Designing an antibody Fv against a helix-turn-helix protein

The target is a helix-turn-helix family protein from Carnobacterium maltaromaticum LMA28.

Target sequence (residues named without a prefix): MGGVGTGNREGRTVTSEPTLENVRMGDDSKWVPQRVTEADVEIGQALAAARERAGMQVREAAEASGIDKSVVTRIELGQRPCRVAELAALADAYGVDRVALFHAATAEI

Starting Fv (heavy chain H: and light chain L:, each numbered sequentially): VH: EVQLVQSGAEVKKPGSSVKVSCKASGYTFNRGPISWVRQAPGQGLEWMGVIRFYNGKTNYAQKFQGRVTITADESTSTAYMELSSLRSEDTAVYYCARYGPPRPDGGYYWGQGTLVTVSS VL: NFMLTQPHSVSESPGKTVTISCTRSSGSIGSGLVQWYQQRPGSAPTTVIYEGSKRPSGVPDRFSGSIDSSSNSASLTISGLKTEDEADYYCQSFDFKTRLDVFGGGTKLTVL

Modelled complex:
Amino acid sequence: MGGVGTGNREGRTVTSEPTLENVRMGDDSKWVPQRVTEADVEIGQALAAARERAGMQVREAAEASGIDKSVVTRIELGQRPCRVAELAALADAYGVDRVALFHAATAEI
Amino acid sequence: EVQLVQSGAEVKKPGSSVKVSCKASGYTFNRGPISWVRQAPGQGLEWMGVIRFYNGKTNYAQKFQGRVTITADESTSTAYMELSSLRSEDTAVYYCARYGPPRPDGGYYWGQGTLVTVSS
Amino acid sequence: NFMLTQPHSVSESPGKTVTISCTRSSGSIGSGLVQWYQQRPGSAPTTVIYEGSKRPSGVPDRFSGSIDSSSNSASLTISGLKTEDEADYYCQSFDFKTRLDVFGGGTKLTVL
Repeated sequence: MGGVGTGNREGRTVTSEPTLENVRMGDDSKWVPQRVTEADVEIGQALAAARERAGMQVREAAEASGIDKSVVTRIELGQRPCRVAELAALADAYGVDRVALFHAATAEI
Repeated sequence: EVQLVQSGAEVKKPGSSVKVSCKASGYTFNRGPISWVRQAPGQGLEWMGVIRFYNGKTNYAQKFQGRVTITADESTSTAYMELSSLRSEDTAVYYCARYGPPRPDGGYYWGQGTLVTVSS
Repeated sequence: NFMLTQPHSVSESPGKTVTISCTRSSGSIGSGLVQWYQQRPGSAPTTVIYEGSKRPSGVPDRFSGSIDSSSNSASLTISGLKTEDEADYYCQSFDFKTRLDVFGGGTKLTVL
């Protein structure tokens, strides 16, 4: 787990400007909160559209995917990055091919 | 299986309104949006708009904004499309269509169509 | 908004192969899920391809679909053409970003 440029973690500073320090680092570290980017907002919007097209409420998407309801909501709003495994689970829940959903969610990033 | 059954053909005068119904049955009850698509004689398919059963939200094609109203009655699993200020150019077959349930039968499922004839 | 452009008509002999194109005017063809519908005269459309390349149950495997990012298009390919394949064919895309359904203008397939 790595730090950010400003404001989150000891030894690392997170700037208030949009910077790319929103990553997971792996060791004994105190985790730096993941930051979201414009790409995460676009991916979240596409995932919300896919859910709506499947005729599913967020609660149903959570049940079918095994992802906590609040996590699905934050992903769709672009407030939390979608992990690859979560994308796969959501594609399966919505009955959409995983590659097709990935392509659609990322095609213009 | 998925069925969309529409109301019967109508003959209307210019300036009037028409309201076409589309009853959904089978596995698609309370699932997925219902779209309305029309086809004038000898012409292609033209998307008019959509309603989402579960929250009632609509989107309309710009061409029809202000003349089309799409509604749903969840208790009867029926969607409605009302087109006002009819003109002869509105003569067409009107279809409702729905994206199907999750696999294996994706894509749109179509109602049988409703012919609306607008003539003086 | 974007448009989907199809050829107005195509023709081919029984037993041969035909490909119908569907070109997207703006944004990526991959940003949406592409369907193909067959419509015989007097009938409602039916799905022959969904999600770019998948076939519903009951659709023969001589119907196939593909996506080509370089030409920003989708294609419906029908091999081993039969006279019963003579119909109008429409592509349609649901775009996840705009949440719009867009139909192509349709292609009349004649089997000579």

All structures and effects on binding here are computed predictions that only experiments could confirm.

1. What happens when L:G30L puts a leucine into CDR-L1? The variant is more likely to bind, by the model. The glycine only grazes target H103, A104 and A107, whereas the leucine rests against H103. A side chain here probably covers helix surface that glycine cannot reach. This becomes the best design so far.

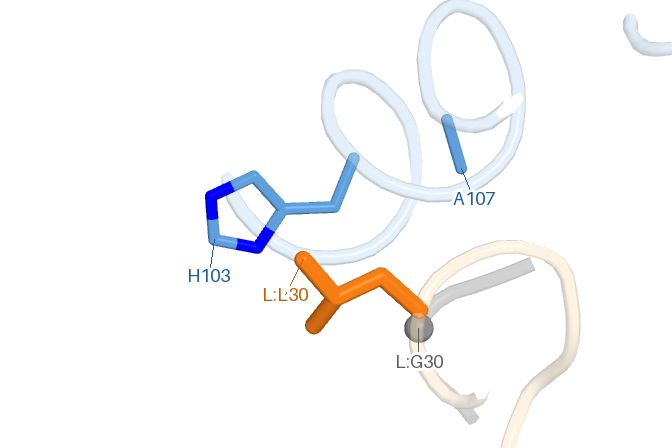
L:G30L is shown beside H103 and A107, with the old side chain in gray, the new one in orange and target residues in blue. Only one of the repeated predictions is pictured each time, with dashes for its possible hydrogen bonds; a bond that most other predictions lack is treated as absent in the text.

2. How does L:S28I, in the same loop, fare? The model makes it far less likely to bind than the best design so far. Neither serine nor isoleucine keeps a steady hold on the target here, but L:E51 loses its hydrogen bond to the D97 backbone. The cost may be indirect, with the branched, nonpolar side chain changing how the light chain sits. Serine stays.

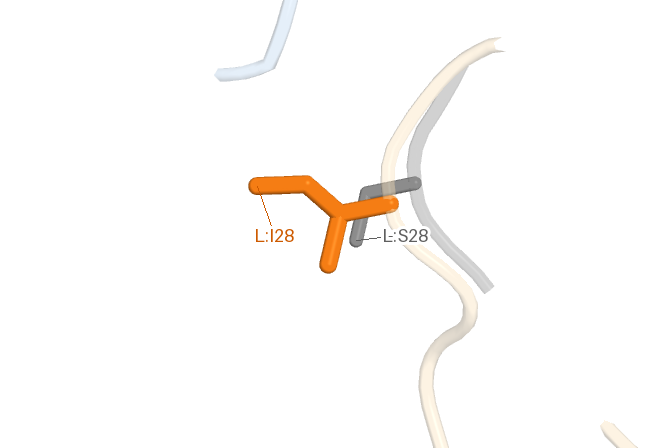
L:S28I is shown with the old binder laid onto the new pose and no target residue near enough to draw.

3. What does shortening a CDR-H3 side chain with H:R103S do? By the model, binding is about as likely as before. The arginine lies against target G95, while the serine has no lasting contact. That suggests the contact contributes little. The edit is not carried forward.

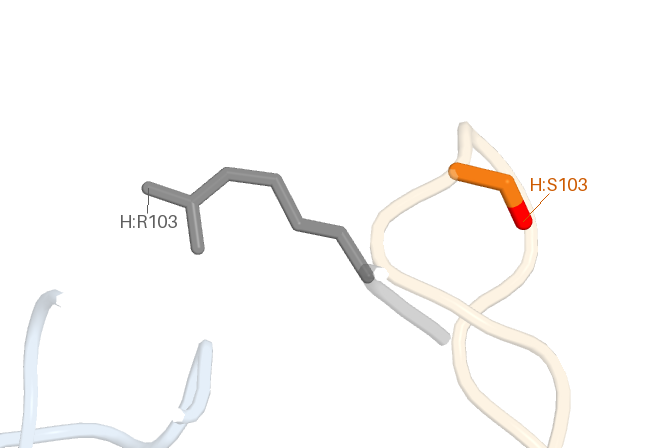
H:R103S is shown in an overlay, with no target residue within drawing range.

4. What comes of adding charges with H:Y99E/L:L33R? This variant is far less likely to bind, by the model. Beforehand, H:Y99 leans on target R53, and L:L33 covers V96 and A100. The variant cannot be placed on the target with confidence, so its contacts are unknown. Putting a charge over nonpolar valine and alanine is plausibly costly, but either edit could be responsible. Both are dropped.

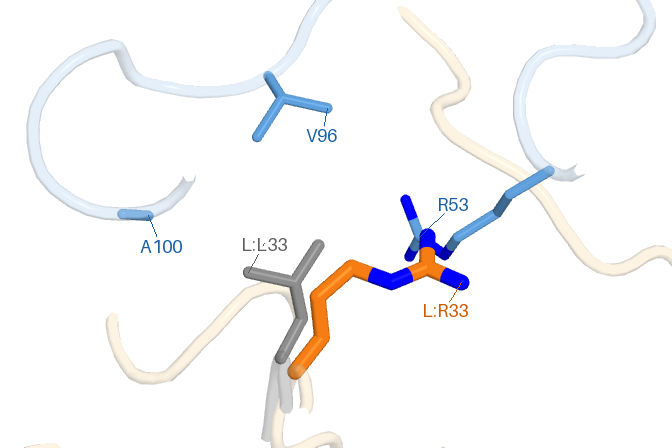
L:L33R is shown near R53, V96 and A100, with the variant laid onto the earlier design's pose.

5. How does H:Y54F/L:L30R compare with the best design so far? The model finds it about equally likely to bind. In CDR-H2, H:Y54 meets target E52 and Q57, and the phenylalanine keeps only E52. L:R30 lies against H103 as the leucine does, adding a hydrogen bond to it and a bond between its own backbone and that of A104. The gains and losses may cancel, or each may matter little. Neither edit is kept.

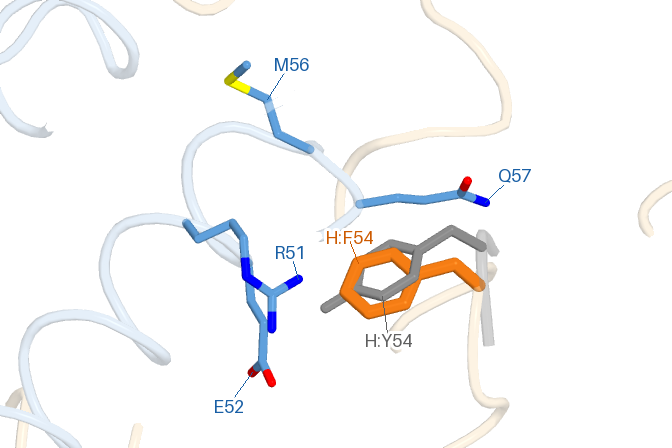
H:Y54F is shown with target R51, E52, M56 and Q57.

6. What is the effect of H:G32K/L:E51D? Binding becomes more likely, by the model. In CDR-H1, the glycine's faint contact with target G55 gives way to the lysine's faint contact with A54, and neighbouring H:P33 settles against G55. In CDR-L2, the shorter aspartate keeps the hydrogen bond to the D97 backbone and rests against D97 in place of V96. Either loop may be better seated, and the two effects cannot be separated. Both edits enter the best design so far.

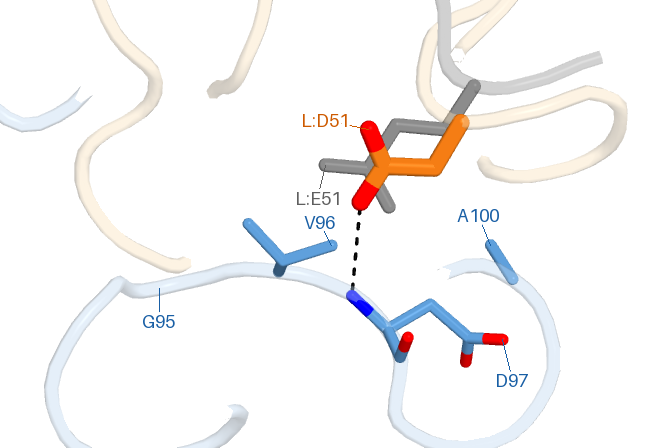
L:E51D is shown with target G95, V96, D97 and A100.

7. What if H:Y54S swaps the CDR-H2 ring for a small polar group? The result is less likely to bind, by the model. The tyrosine spans G55, M56 and Q57 in a target loop, but serine only brushes E52 and Q57. H:P33 also loses its close fit with G55, as does L:D51 with D97. Since the earlier phenylalanine variant holds its ground, the ring seems to matter more than the hydroxyl. Tyrosine is retained.

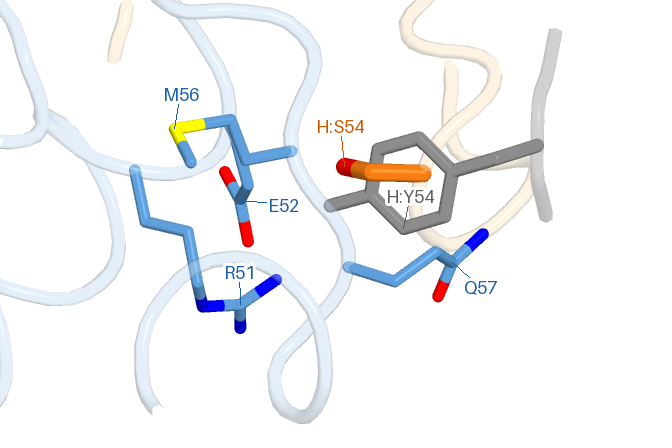
An overlay shows H:Y54S near target R51, E52, M56 and Q57.

8. How does the design respond to L:L33F? By the model, it is more likely to bind. Phenylalanine keeps the leucine's contacts with target R53, V96 and A100 and extends to L101 and A104, so the larger ring appears to fill this mostly nonpolar patch better. Elsewhere, H:P33 reaches A54, H:R52 hydrogen-bonds to the E52 backbone, and the L:S28 backbone bonds to E108, while L:F96 lets go of L101 and L:K97 of E108. The edit is carried forward.

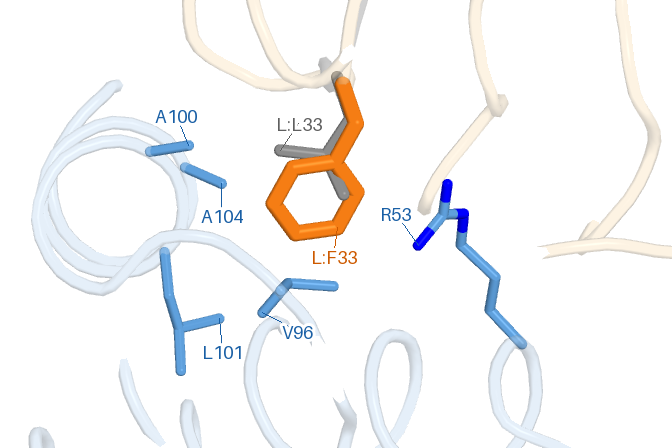
L:L33F is shown among target R53, V96, A100, L101 and A104.

9. What follows from replacing two arginines with H:R31T/H:R52Q? The model rates this variant far less likely to bind. H:R31 forms a salt bridge with target E60, whereas the threonine merely skims G55 and M56. H:Q52 preserves the bond to the E52 backbone and also lies against that residue. H:P102 gains G95, but the links from H:P33 to A54, L:S28 to E108 and L:F33 to A104 disappear. Losing positive charge near target glutamates is a plausible cause, though neither edit is tested alone. Both arginines stay.

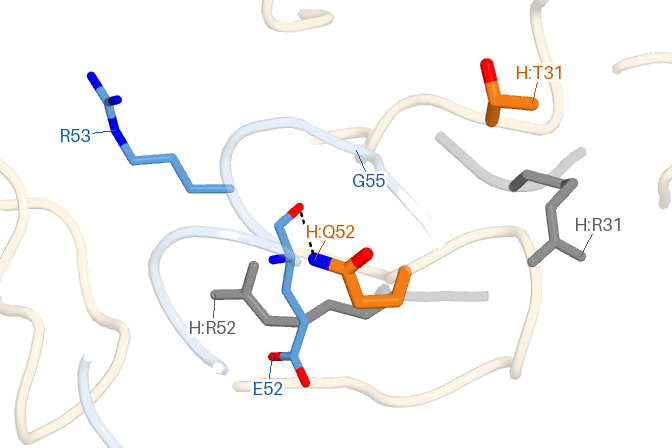
An overlay shows H:R31T/H:R52Q with target E52, R53 and G55.

10. And what of exchanging two prolines, in H:P33G/H:P101N? Binding is less likely, by the model. H:P33 sits against target A54 and G55, and H:P101 lightly meets Y94 and G95. Neither replacement holds a steady contact, and H:R52 loses its bond to the E52 backbone. Proline provides both nonpolar surface and backbone stiffness, so either could be what is missed. The pair is discarded.

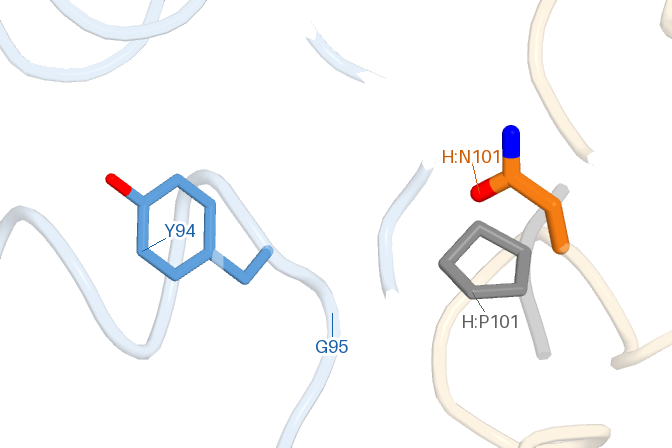
H:P101N is shown beside target Y94 and G95.

11. What does a bulkier CDR-L1 residue, L:S31Y, bring? It leaves the design far less likely to bind, by the model. Serine only grazes target A104, A107 and E108, while tyrosine presses against H103 and A107. New hydrogen bonds join H:Y54 to the M56 backbone and L:R99 to the Q45 backbone. However, L:S28 loses its bond to E108, L:F33 loses A104 and H:P33 loses A54. In this version of the loop the ring may displace useful contacts, though that does not clearly explain so large a drop. The edit is set aside.

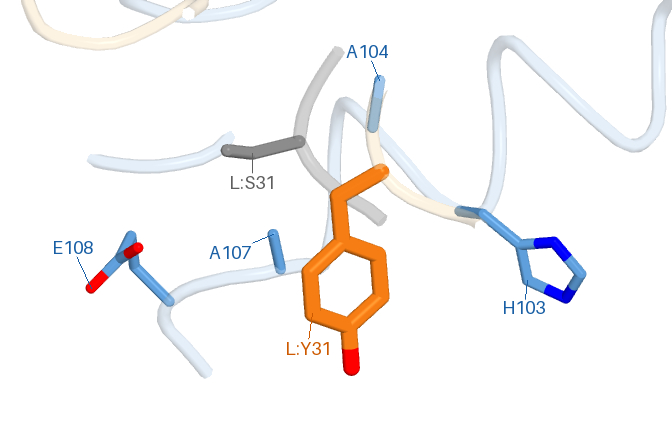
L:S31Y is shown with target H103, A104, A107 and E108.

12. How does editing both CDR3 loops with H:Y99W/L:R99Y turn out? The modelled likelihood of binding hardly moves. The tryptophan contacts target G95 where H:Y99 contacts R53. L:Y99 keeps the arginine's contact with A49 and lies against E52 without the salt bridge. H:R52 now forms a salt bridge with E52, which may compensate. The best design so far is unchanged.

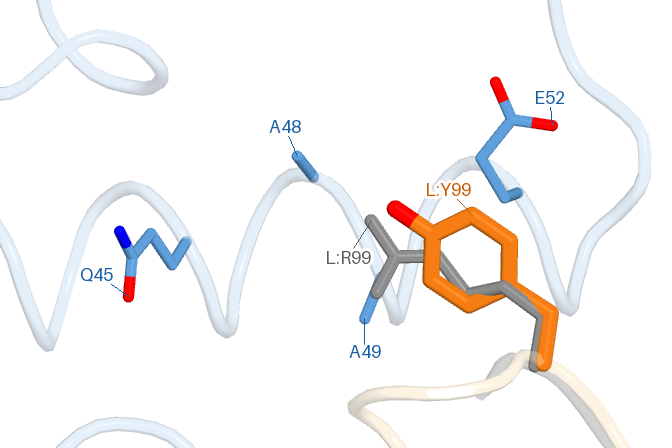
L:R99Y is shown with target Q45, A48, A49 and E52.

13. What does L:S28I do now that other positions have changed? It is less likely to bind than the best design so far, by the model. The serine's backbone hydrogen bond to target E108 is replaced by a glancing contact with H103. H:R103 gains G95 and L:R99 bonds to the Q45 backbone, but H:P33 loses A54, and H:R52 and L:D51 lose their bonds to the target backbone. In both settings, isoleucine seems to disturb the fit well beyond its own position. It is again left out.

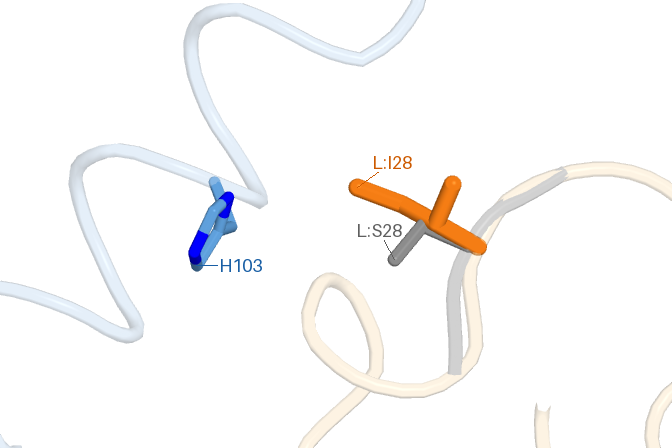
An overlay shows L:S28I beside target H103.

14. What happens with the combination L:S28Q/L:S31Y? This variant is more likely to bind, by the model. In place of the serine's backbone bond to E108, L:Q28 hydrogen-bonds to target H103 and the A107 backbone. L:Y31 only brushes H103, where serine brushes A104, A107 and E108. H:K57 gains a salt bridge with E52, L:L30 reaches A104 and L:K97 meets E108, while H:P33 loses A54 and L:D51 releases D97. Given variant 11, the long, polar glutamine appears to allow a fit that suits the tyrosine. Both edits join the best design so far.

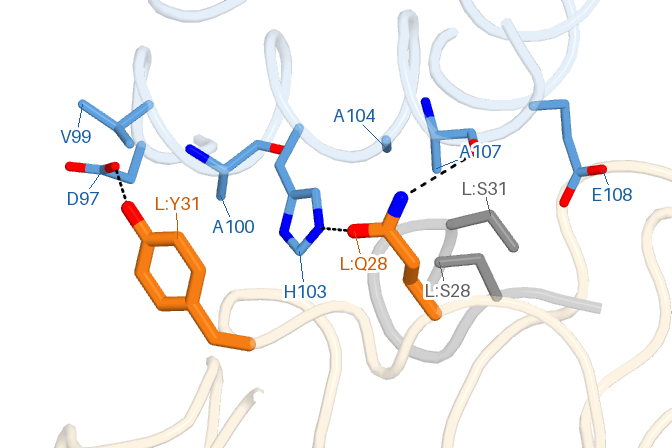
L:S28Q/L:S31Y is shown with target residues including H103, A104, A107 and E108.

15. What difference does H:P101F make in CDR-H3? The design is about as likely to bind as before, by the model. The proline has no steady contact at this stage, and even phenylalanine only just reaches target Y94. L:R99 loses a hydrogen bond to the Q45 backbone. The position seems too peripheral for a ring to add much, and proline stays.

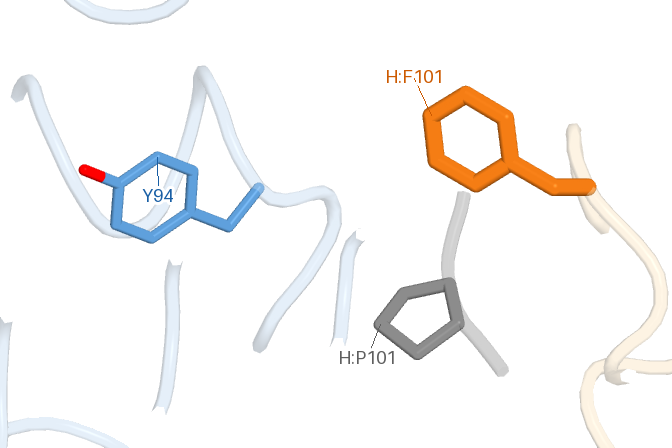
An overlay shows H:P101F near target Y94.

16. What if L:Y31S restores the serine while L:Q28 remains? The model judges the variant less likely to bind. A light contact with target H103 becomes light contacts with A104 and A107. L:D51 recovers its hold on D97 and meets V96, but L:Q28 loses its bond to H103, L:L30 loses A104 and H:K57 loses its salt bridge with E52. Tyrosine thus seems to help alongside glutamine, perhaps by positioning its neighbours, and it is kept.

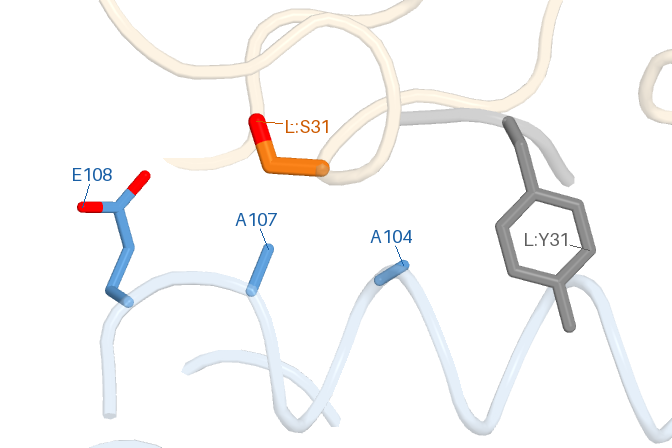
An overlay shows L:Y31S with target A104, A107 and E108.

17. How does H:Y54F/H:P101K fare? By the model, its chance of binding is about the same. H:F54 covers target G55, M56 and Q57 just as tyrosine does, and adds a hydrogen bond from its backbone to Q57. H:K101 skims Y94 and G95, where proline makes no steady contact. The tyrosine hydroxyl again looks dispensable. Neither edit is adopted.

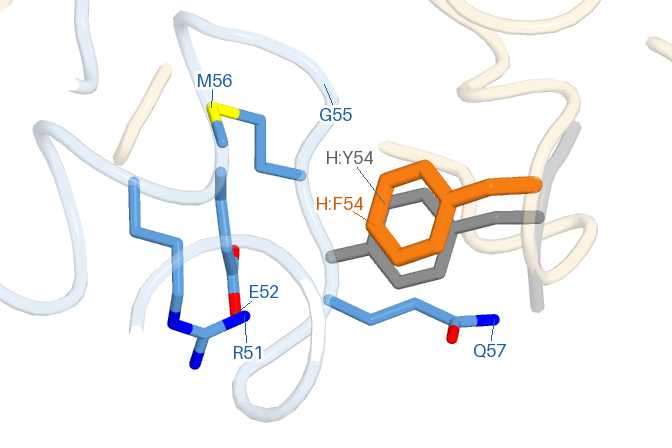
H:Y54F is shown with target R51, E52, G55, M56 and Q57.

The best design overall is variant 14, which carries H:G32K/L:S28Q/L:G30L/L:S31Y/L:L33F/L:E51D. By the model, it is far more likely to bind than the starting Fv, and its interface is predicted with confidence.

Final sequence: VH: EVQLVQSGAEVKKPGSSVKVSCKASGYTFNRKPISWVRQAPGQGLEWMGVIRFYNGKTNYAQKFQGRVTITADESTSTAYMELSSLRSEDTAVYYCARYGPPRPDGGYYWGQGTLVTVSS VL: NFMLTQPHSVSESPGKTVTISCTRSSGQILYGFVQWYQQRPGSAPTTVIYDGSKRPSGVPDRFSGSIDSSSNSASLTISGLKTEDEADYYCQSFDFKTRLDVFGGGTKLTVL

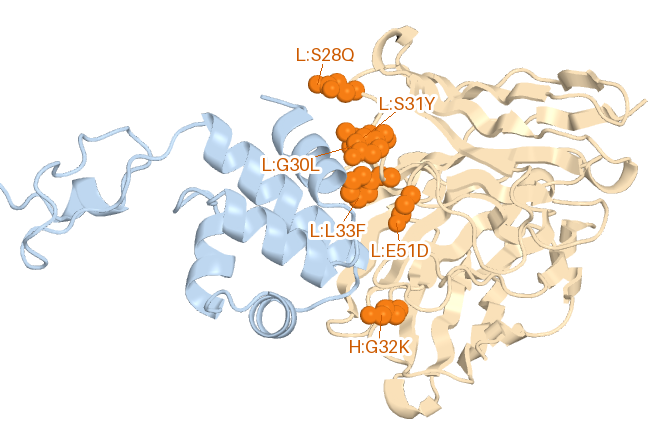
The whole final complex is shown with the target in pale blue, the binder in pale orange and the side chains that differ from the start as orange spheres.

What does this target want from a binder? The predictions favor nonpolar side chains over its alanine-rich helices. L:F33 covers R53, V96, A100 and A104, and L:L30 lies against H103 and A104. The unedited L:F94 and L:F96 extend this cover around A49. Near the target's C-terminus, the predictions prefer a hydrogen-bonding glutamine at L:28 together with tyrosine at L:31.

Along the target loop from G55 to Q57, they favor an aromatic ring at H:54 and probably proline at H:33. Positive side chains meet the nearby acids, with H:R31 pairing with E60, and H:R52, H:K57 and L:R99 gathering around E52. H:101 and H:103 seem to contribute little.

The predictions argue against isoleucine at L:28, serine at H:54, and tyrosine at L:31 while L:28 is still serine. On the evidence of paired edits, they also disfavor putting charges at H:99 and L:33, removing the arginines at H:31 and H:52, and replacing the prolines at H:33 and H:101 together.